The target was a DUF4440 domain-containing protein from Fulvivirga.

Target sequence: MRAYNKFLLTSLVAIIAGCTKLTEADKQVLTKTDLEFADMAHQIGVGAAFIAYADSNAIIMQNGQLPLKGIANIASLHKNTPTDLKLSWHPEKVEVASSGDLGYTFGKYTLTHMQTTEHGHYVTIWKKDKSGKWKYVLDTGTKSPDADNKVQ

Starting minibinder sequence: LEDLMDAAIDFASAYRAVKKSKNKKERKKNMKQFRKELKKLQKAFAQAIEDAGDDEDPLAIIDVLMKALARFLKKFAKEEKARKASGLDN

Computed backbone of the complex, before any changes:
Amino acid sequence: MRAYNKFLLTSLVAIIAGCTKLTEADKQVLTKTDLEFADMAHQIGVGAAFIAYADSNAIIMQNGQLPLKGIANIASLHKNTPTDLKLSWHPEKVEVASSGDLGYTFGKYTLTHMQTTEHGHYVTIWKKDKSGKWKYVLDTGTKSPDADNKVQ
Amino acid sequence: LEDLMDAAIDFASAYRAVKKSKNKKERKKNMKQFRKELKKLQKAFAQAIEDAGDDEDPLAIIDVLMKALARFLKKFAKEEKARKASGLDN
């Protein structure tokens, strides 16, 4: 009984530690994924990044517009996106569900177009596809107020 | 389309490695991988176009990606020319 109880307790601690370690590794991968998503948007183009990282049924929500659903509609949106539009962001908070296949990234964005700059916060919801790669399933953001409403 | 999108991500990652190279040896290695990923991306475009046929939805997706990549490659070529003319490798 004593040896059996010690073995069960030791095994239970190992399982819990293993689950925690997997969650932290998934957070690190998702953080890297969102950073690489932002880098692709900067280096290659906002439209290309938002297409390449999209789940096939991804949803983009924009203020004052109906949600865009699916990669074809997202691609149509970016057909008309000005080439001088710059969108940059970085995650400040990343969480991954214990299942390891669903998570979110949250942070700040900066949008620049024709010398006008907007700052805001975003949330991106991610899901692993069949190959184990993270693709976003929902993306949205809100404009944050400036302290004195000045524009650079 | 999934293979094309993954190839685009892999291509972007290979370019990032070139930019982050610390010395000429590392940059040469990363440029070799970058050219390999470009060839894979070209094959993925060809396959996606063939699979799309006359379907407007995948063709629209391909068009946006192809135009963005063409602009990037033109910019990259100009940057490489400027880098070699200045004698700077980083």
């Amino acid at each position: 009984m004593r040896a059996y109880n010690k073995f069960l307790l030791t095994s239970l601690v190992a399982i819990i530690a293993g689950c925690t370690k997997l969650t932290e590794a998934d957070k690190q991968v998702l953080t890297k994924t969102d950073l690489e998503f932002a880098d692709m948007a900067h280096q290659i183009g906002v439209g290309a990044a938002f297409i390449a990282y999209a789940d096939s049924n991804a949803i983009i929500m924009q203020n004052g517009q109906l949600p865009l659903k699916g990669i074809a509609n997202i691609a149509s949106l970016h057909k008309n996106t000005p080439t001088d539009l710059k969108l940059s962001w970085h995650p400040e908070k990343v969480e991954v569900a214990s299942s390891g296949d669903l998570g979110y990234t949250f942070g700040k964005y900066t949008l620049t177009h024709m010398q006008t700059t907007e700052h805001g916060h975003y949330v991106t919801i991610w899901k692993k596809d069949k190959s184990g790669k993270w693709k976003y399933v929902l993306d949205t953001g809100t404009k944050s107020p400036d302290a004195d409403n000045k524009v650079q | 389309l999934e293979d094309l999108m993954d190839a685009a991500i892999d291509f972007a990652s290979a370019y990032r490695a070139v930019k982050k190279s610390k010395n000429k040896k590392e940059r040469k290695k990363n440029m070799k991988q970058f050219r390999k990923e470009l060839k894979k991306l070209q094959k993925a475009f060809a396959q996606a176009i063939e699979d799309a046929g006359d379907d407007e939805d995948p063709l629209a997706i391909i068009d946006v990606l192809m135009k963005a990549l063409a602009r990037f490659l033109k910019k990259f070529a100009k940057e490489e020319k400027a880098r070699k003319a200045s004698g700077l490798d980083n």

All structures and binding effects reported here were computed, and none was measured in the laboratory.

With F11→Y + I61→L, predicted binding weakened sharply. Binder F11, on helix 1, had rested against target I44, and binder I61, on helix 3, against target I71, A72 and A75. The variant could not be placed reliably, so neither the added hydroxyl nor the shifted branch point could be singled out.

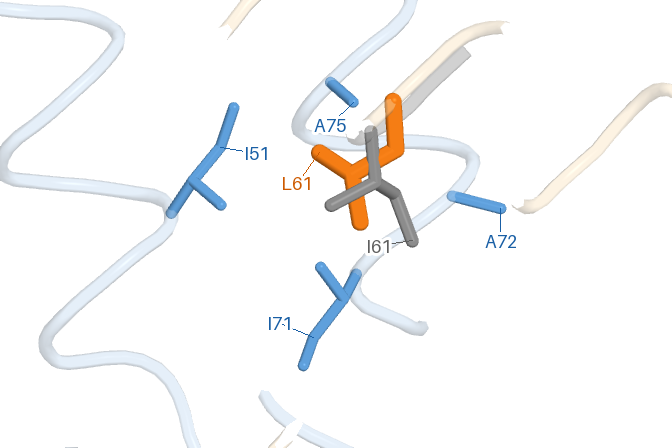
Binder I61→L, overlaid on the parent pose near target I51, I71, A72 and A75, with the old side chain gray, the new one orange and target residues blue. The close-ups each come from a single predicted structure, whose polar contacts are dashed; a bond that most other predictions lack is treated as absent in the text.

For M5→R + K19→R, the result was a predicted improvement, and this variant became the parent sequence. Binder R5 kept methionine's contacts with target I51, A52 and I71 and added a hydrogen bond to the A54 backbone, despite lying near the positive K135. Binder R19 still touched target Q43 and formed a salt bridge with D39, while binder R16 lost its polar bonds to target E36 and D39. Arginine's long reach and polar tip may have helped at either position.

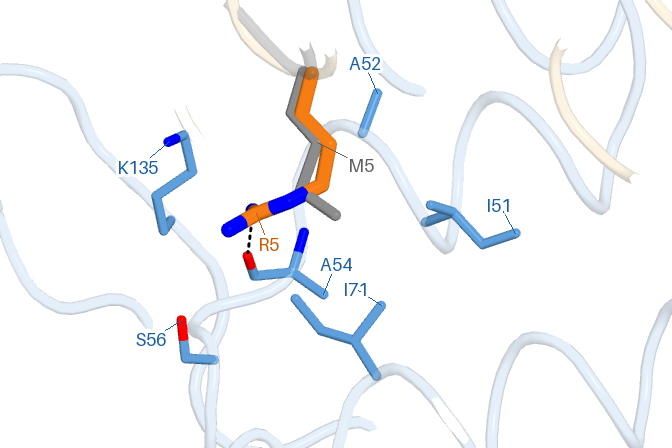
Binder M5→R near target I51, A52, A54, I71 and K135.

R5→M + A60→K signalled a large loss of predicted affinity, with no dependable pose. Methionine could not donate the hydrogen bond to target A54, and lysine placed a charge on helix 3 where alanine had grazed target A75. Methionine had been accommodated in the starting design, which cast some suspicion on the lysine without isolating it.

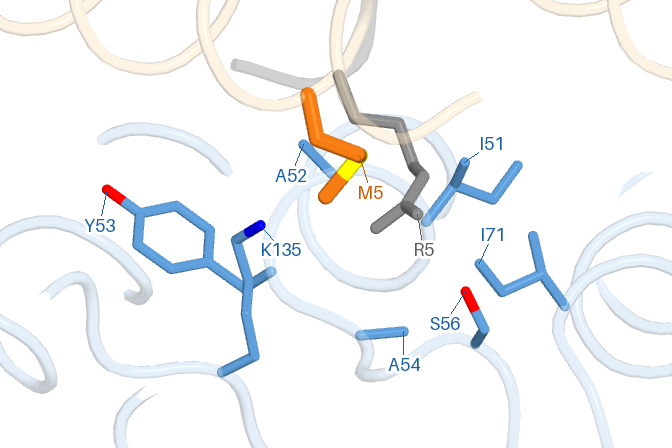
Binder R5→M, overlaid on the parent pose near target I51, A52, A54 and I71.

Introduced into the parent sequence, A8→V + I9→V preserved predicted binding. On helix 1, binder V8 pressed against target M40 and A52, which alanine had only brushed, and V9 added M40 to isoleucine's contacts with A52 and Y53. Binder R16 also regained its polar bonds. These additions brought no clear benefit, and the parent was retained.

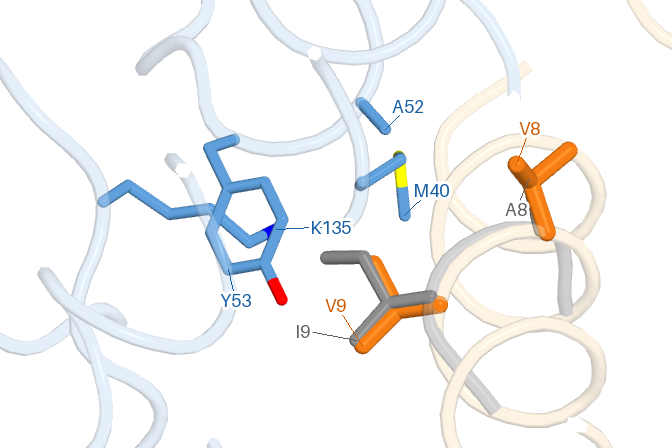
Binder A8→V + I9→V near target M40, A52 and Y53.

With R71→Q, modelled binding held steady. Binder R71, on helix 3, had leaned on target T83, which the shorter glutamine scarcely reached. Neither that contact nor the charge appeared important, and the parent stood.

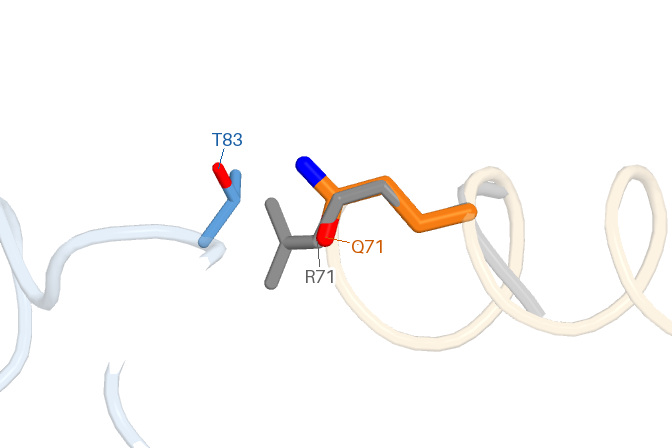
Binder R71→Q near target T83.

The outcome for R5→E + L65→K was a severe deterioration in predicted binding, leaving no credible complex. Binder R5 had lain across target I51, A52 and I71, and binder L65, on helix 3, against target A48 and I51. Each substitution brought a new charge to a nonpolar surface, where shedding water is costly, and either could have been responsible.

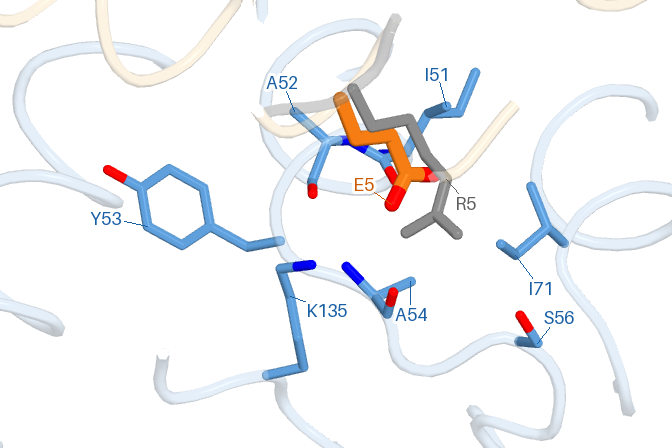
Binder R5→E, overlaid on the parent pose near target I51, A52, I71 and K135.

R16→M + I61→M registered as probably neutral for predicted affinity and was not adopted. Binder M16 kept arginine's contact with target D39 and also reached Q43, while M61 exchanged target I71 and A72 for I51. Elsewhere, binder R5 bonded to target S56, binder V64 met target H78, and binder L69 met target I44. Flexible methionines seemed to rearrange the interface without improving it.

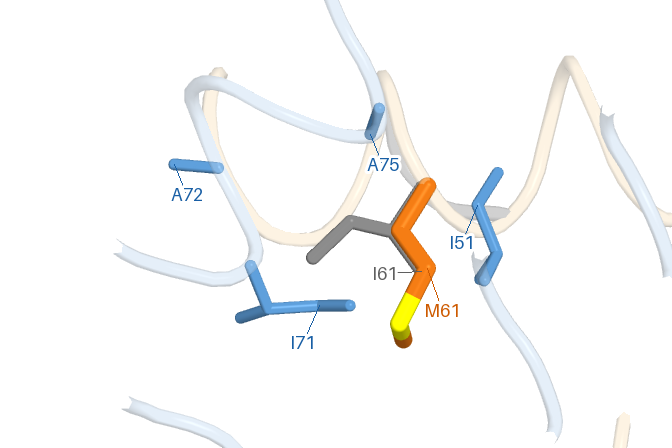
Binder I61→M near target I51, I71, A72 and A75.

Built into the parent sequence, D6→Q + F72→T greatly loosened predicted binding, and the pose became uncertain. Neutral glutamine could not sustain the salt bridges from binder D6 to target K133 and K135. Threonine removed the helix 3 aromatic ring that had covered target I44. The two losses could not be weighed separately.

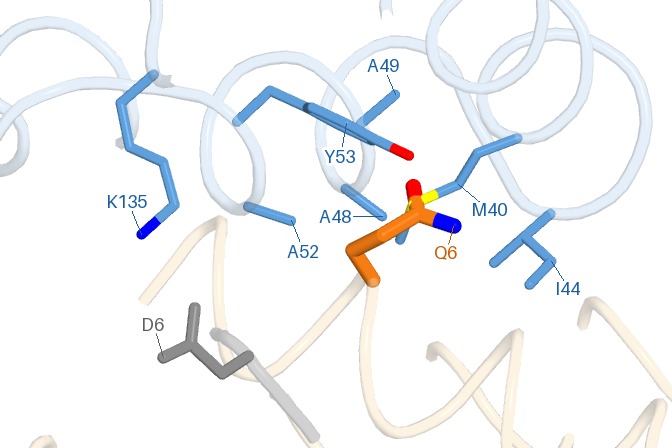
Binder D6→Q, overlaid on the parent pose near target A52, Y53 and K135.

With A60→L, predicted binding improved, and the substitution was carried into the parent sequence. Where binder A60 had only skimmed target A75, leucine settled against A75, S76 and K79. The larger nonpolar side chain probably filled vacant space along this target helix, including beside the hydrocarbon stem of K79.

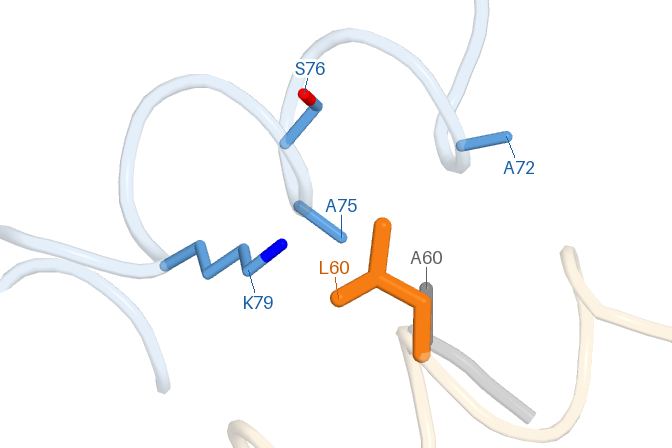
Binder A60→L near target A75, S76 and K79.

For F11→W + R16→H, the finding was a decline in predicted binding, so the parent was kept. Binder W11 still met target I44, and H16 hydrogen-bonded to target D39 but no longer touched E36. Binder I61 lost target A72, while binder K75 gained a hydrogen bond to target Q43. The bulkier ring or the shorter, largely neutral histidine may have been at fault, but the contacts did not settle this.

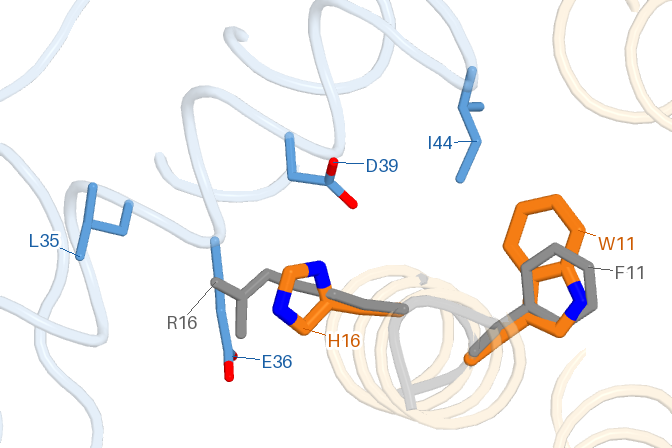
Binder F11→W + R16→H near target E36, D39 and I44.

L69→K pointed to a steep fall in predicted affinity, with no trustworthy placement. Binder L69, on helix 3, had no persistent target contact in the parent, so lost contacts did not explain the result. Lysine may have disturbed the binder's own packing or the nonpolar region around target I44, which L69 had reached in an earlier variant.

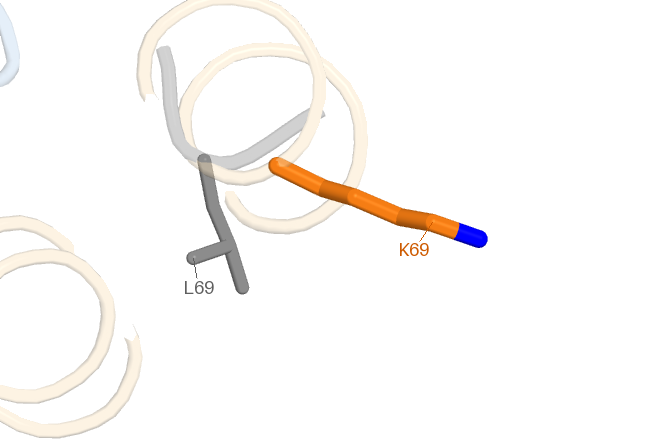
Binder L69→K, overlaid on the parent pose, with no target residue close enough to draw.

Placed in the parent sequence, Q42→N + I61→V maintained predicted binding and was not retained. Binder position 42, on helix 2, stayed clear of the target. Binder V61 kept target I71 and traded A72 for A75, suggesting that a smaller branched residue sufficed. Among other shifts, binder R16 formed a salt bridge with target D39, and binder S13 lost its hydrogen bond to target E36.

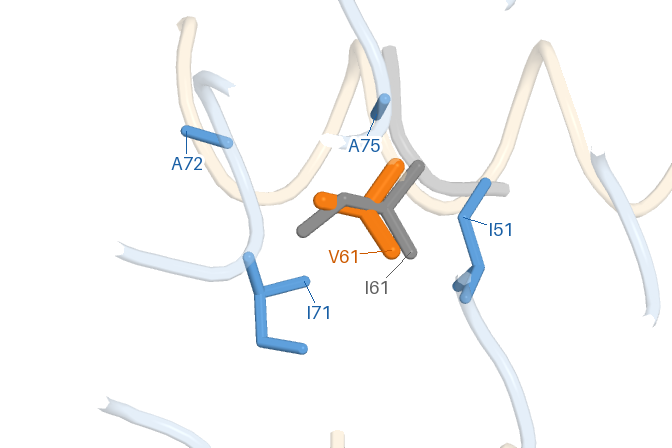
Binder I61→V near target I71, A72 and A75.

With D55→N + I61→V, computed binding was essentially unchanged, as was the choice of parent. Binder position 55, in a loop, made no lasting target contact with either residue. Binder V61 again lay against target I71 and A75, supporting the view that valine was tolerated there.

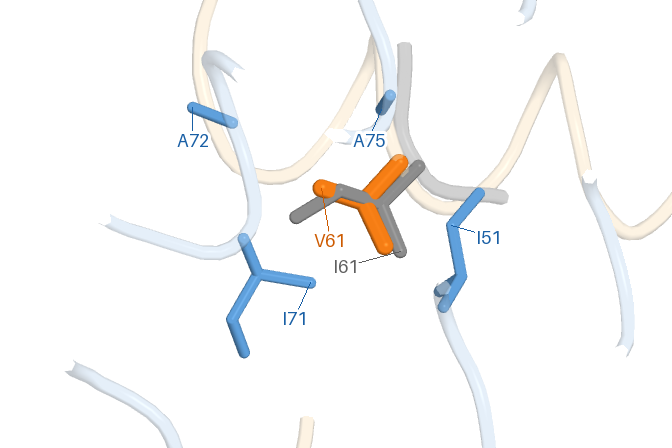
Binder I61→V near target I51, I71, A72 and A75.

The verdict on R5→E alone was a drastic weakening of predicted binding, with no reliable pose. Glutamate might have been expected to suit target K135 better than arginine did. However, it could not donate a hydrogen bond to the target's A54 backbone, and its shorter chain probably held a charge too close to I51, A52 and I71. This substitution could by itself have accounted for the earlier result with L65→K.

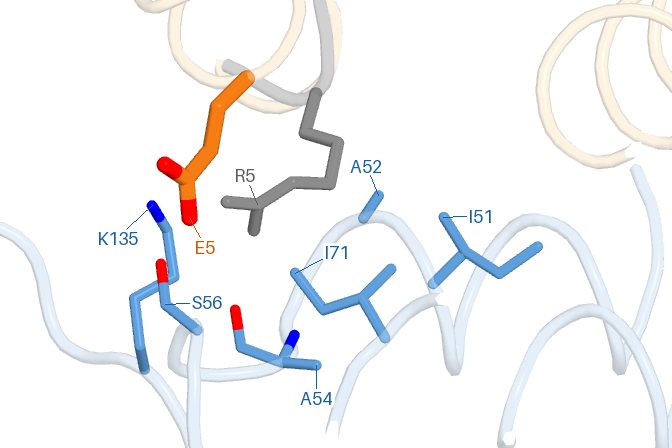
Binder R5→E, overlaid on the parent pose near target I51, A52, A54, I71 and K135.

R5→M + L65→A indicated a major loss of predicted affinity, and no convincing complex emerged. Binder position 5 again gave up its hydrogen-bond donor, while alanine at 65 was probably too short to cover target A48 and I51 as leucine had. Their individual effects remained unresolved.

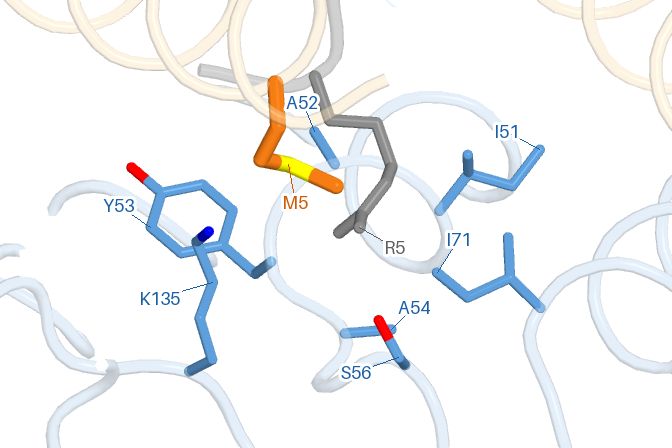
Binder R5→M, overlaid on the parent pose near target I51, A52, A54 and I71.

Added to the parent sequence, D55→N + L88→I left predicted binding much as it was and was set aside. Both binder positions lay in loops and lacked stable target contacts before and after, consistent with the absence of an effect.

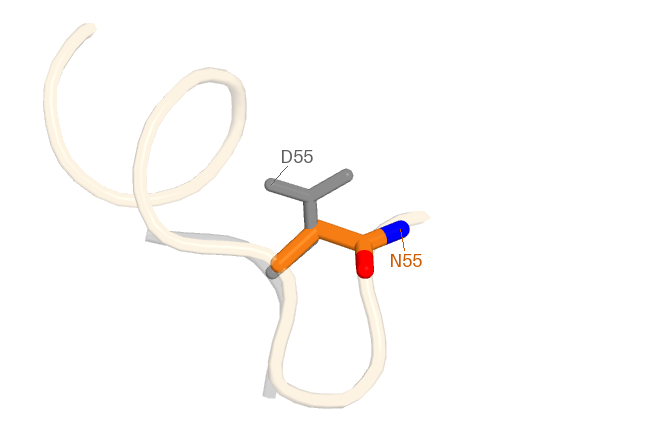
Binder D55→N, with no target residue close enough to draw.

With I9→P, predicted binding weakened, and the parent was retained. Binder P9 still touched target A52 and Y53, but proline lacks the backbone hydrogen that stabilizes a helix and may have distorted helix 1. Binder R5 lost target A52 and bonded to the I51 backbone, binder S13 released target E36, and binder V64 gained target G47.

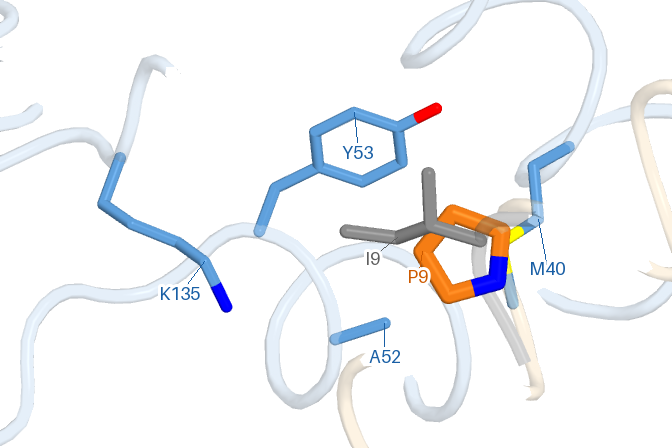
Binder I9→P near target M40, A52 and Y53.

The best design overall therefore carried M5→R + K19→R + A60→L. It had a confidently modelled interface and was predicted to bind better than the starting design.

Final sequence: LEDLRDAAIDFASAYRAVRKSKNKKERKKNMKQFRKELKKLQKAFAQAIEDAGDDEDPLLIIDVLMKALARFLKKFAKEEKARKASGLDN

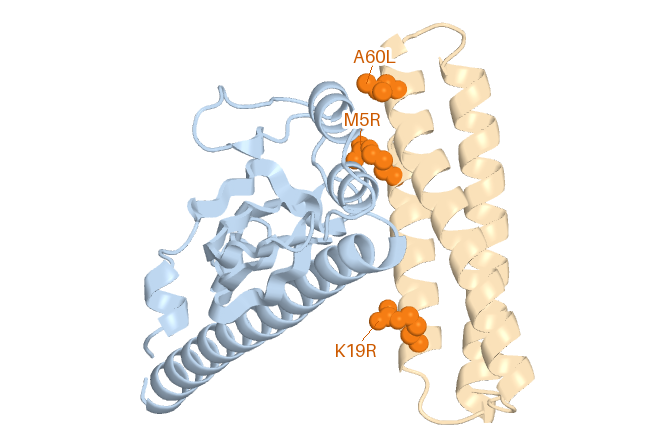
The final complex, with the target pale blue, the binder pale orange and the side chains that differ from the start as orange spheres.

Taken together, the predictions favored nonpolar coverage of the target's helices by binder helices 1 and 3, bordered by polar contacts. Binder L60, against target A75, S76 and K79, gave the only improvement traceable to a single substitution. The best design also kept binder I9 against target A52 and Y53, V64 and L65 around target I51, and F11 and F72 at target I44, although 11, 65 and 72 were altered only in pairs. Binder position 61 tolerated valine or methionine in place of isoleucine.

Among polar residues, the predictions favored arginines at binder positions 5 and 19 as a pair, the first reaching the target's A54 backbone and the second its D39, along with keeping binder D6 opposite target K133 and K135. Binder positions 42, 55, 71 and 88 accepted the modest changes tried. The clearest choices to avoid were glutamate at binder position 5, proline at 9 and lysine at 69, even though the last position made no steady contact with the target.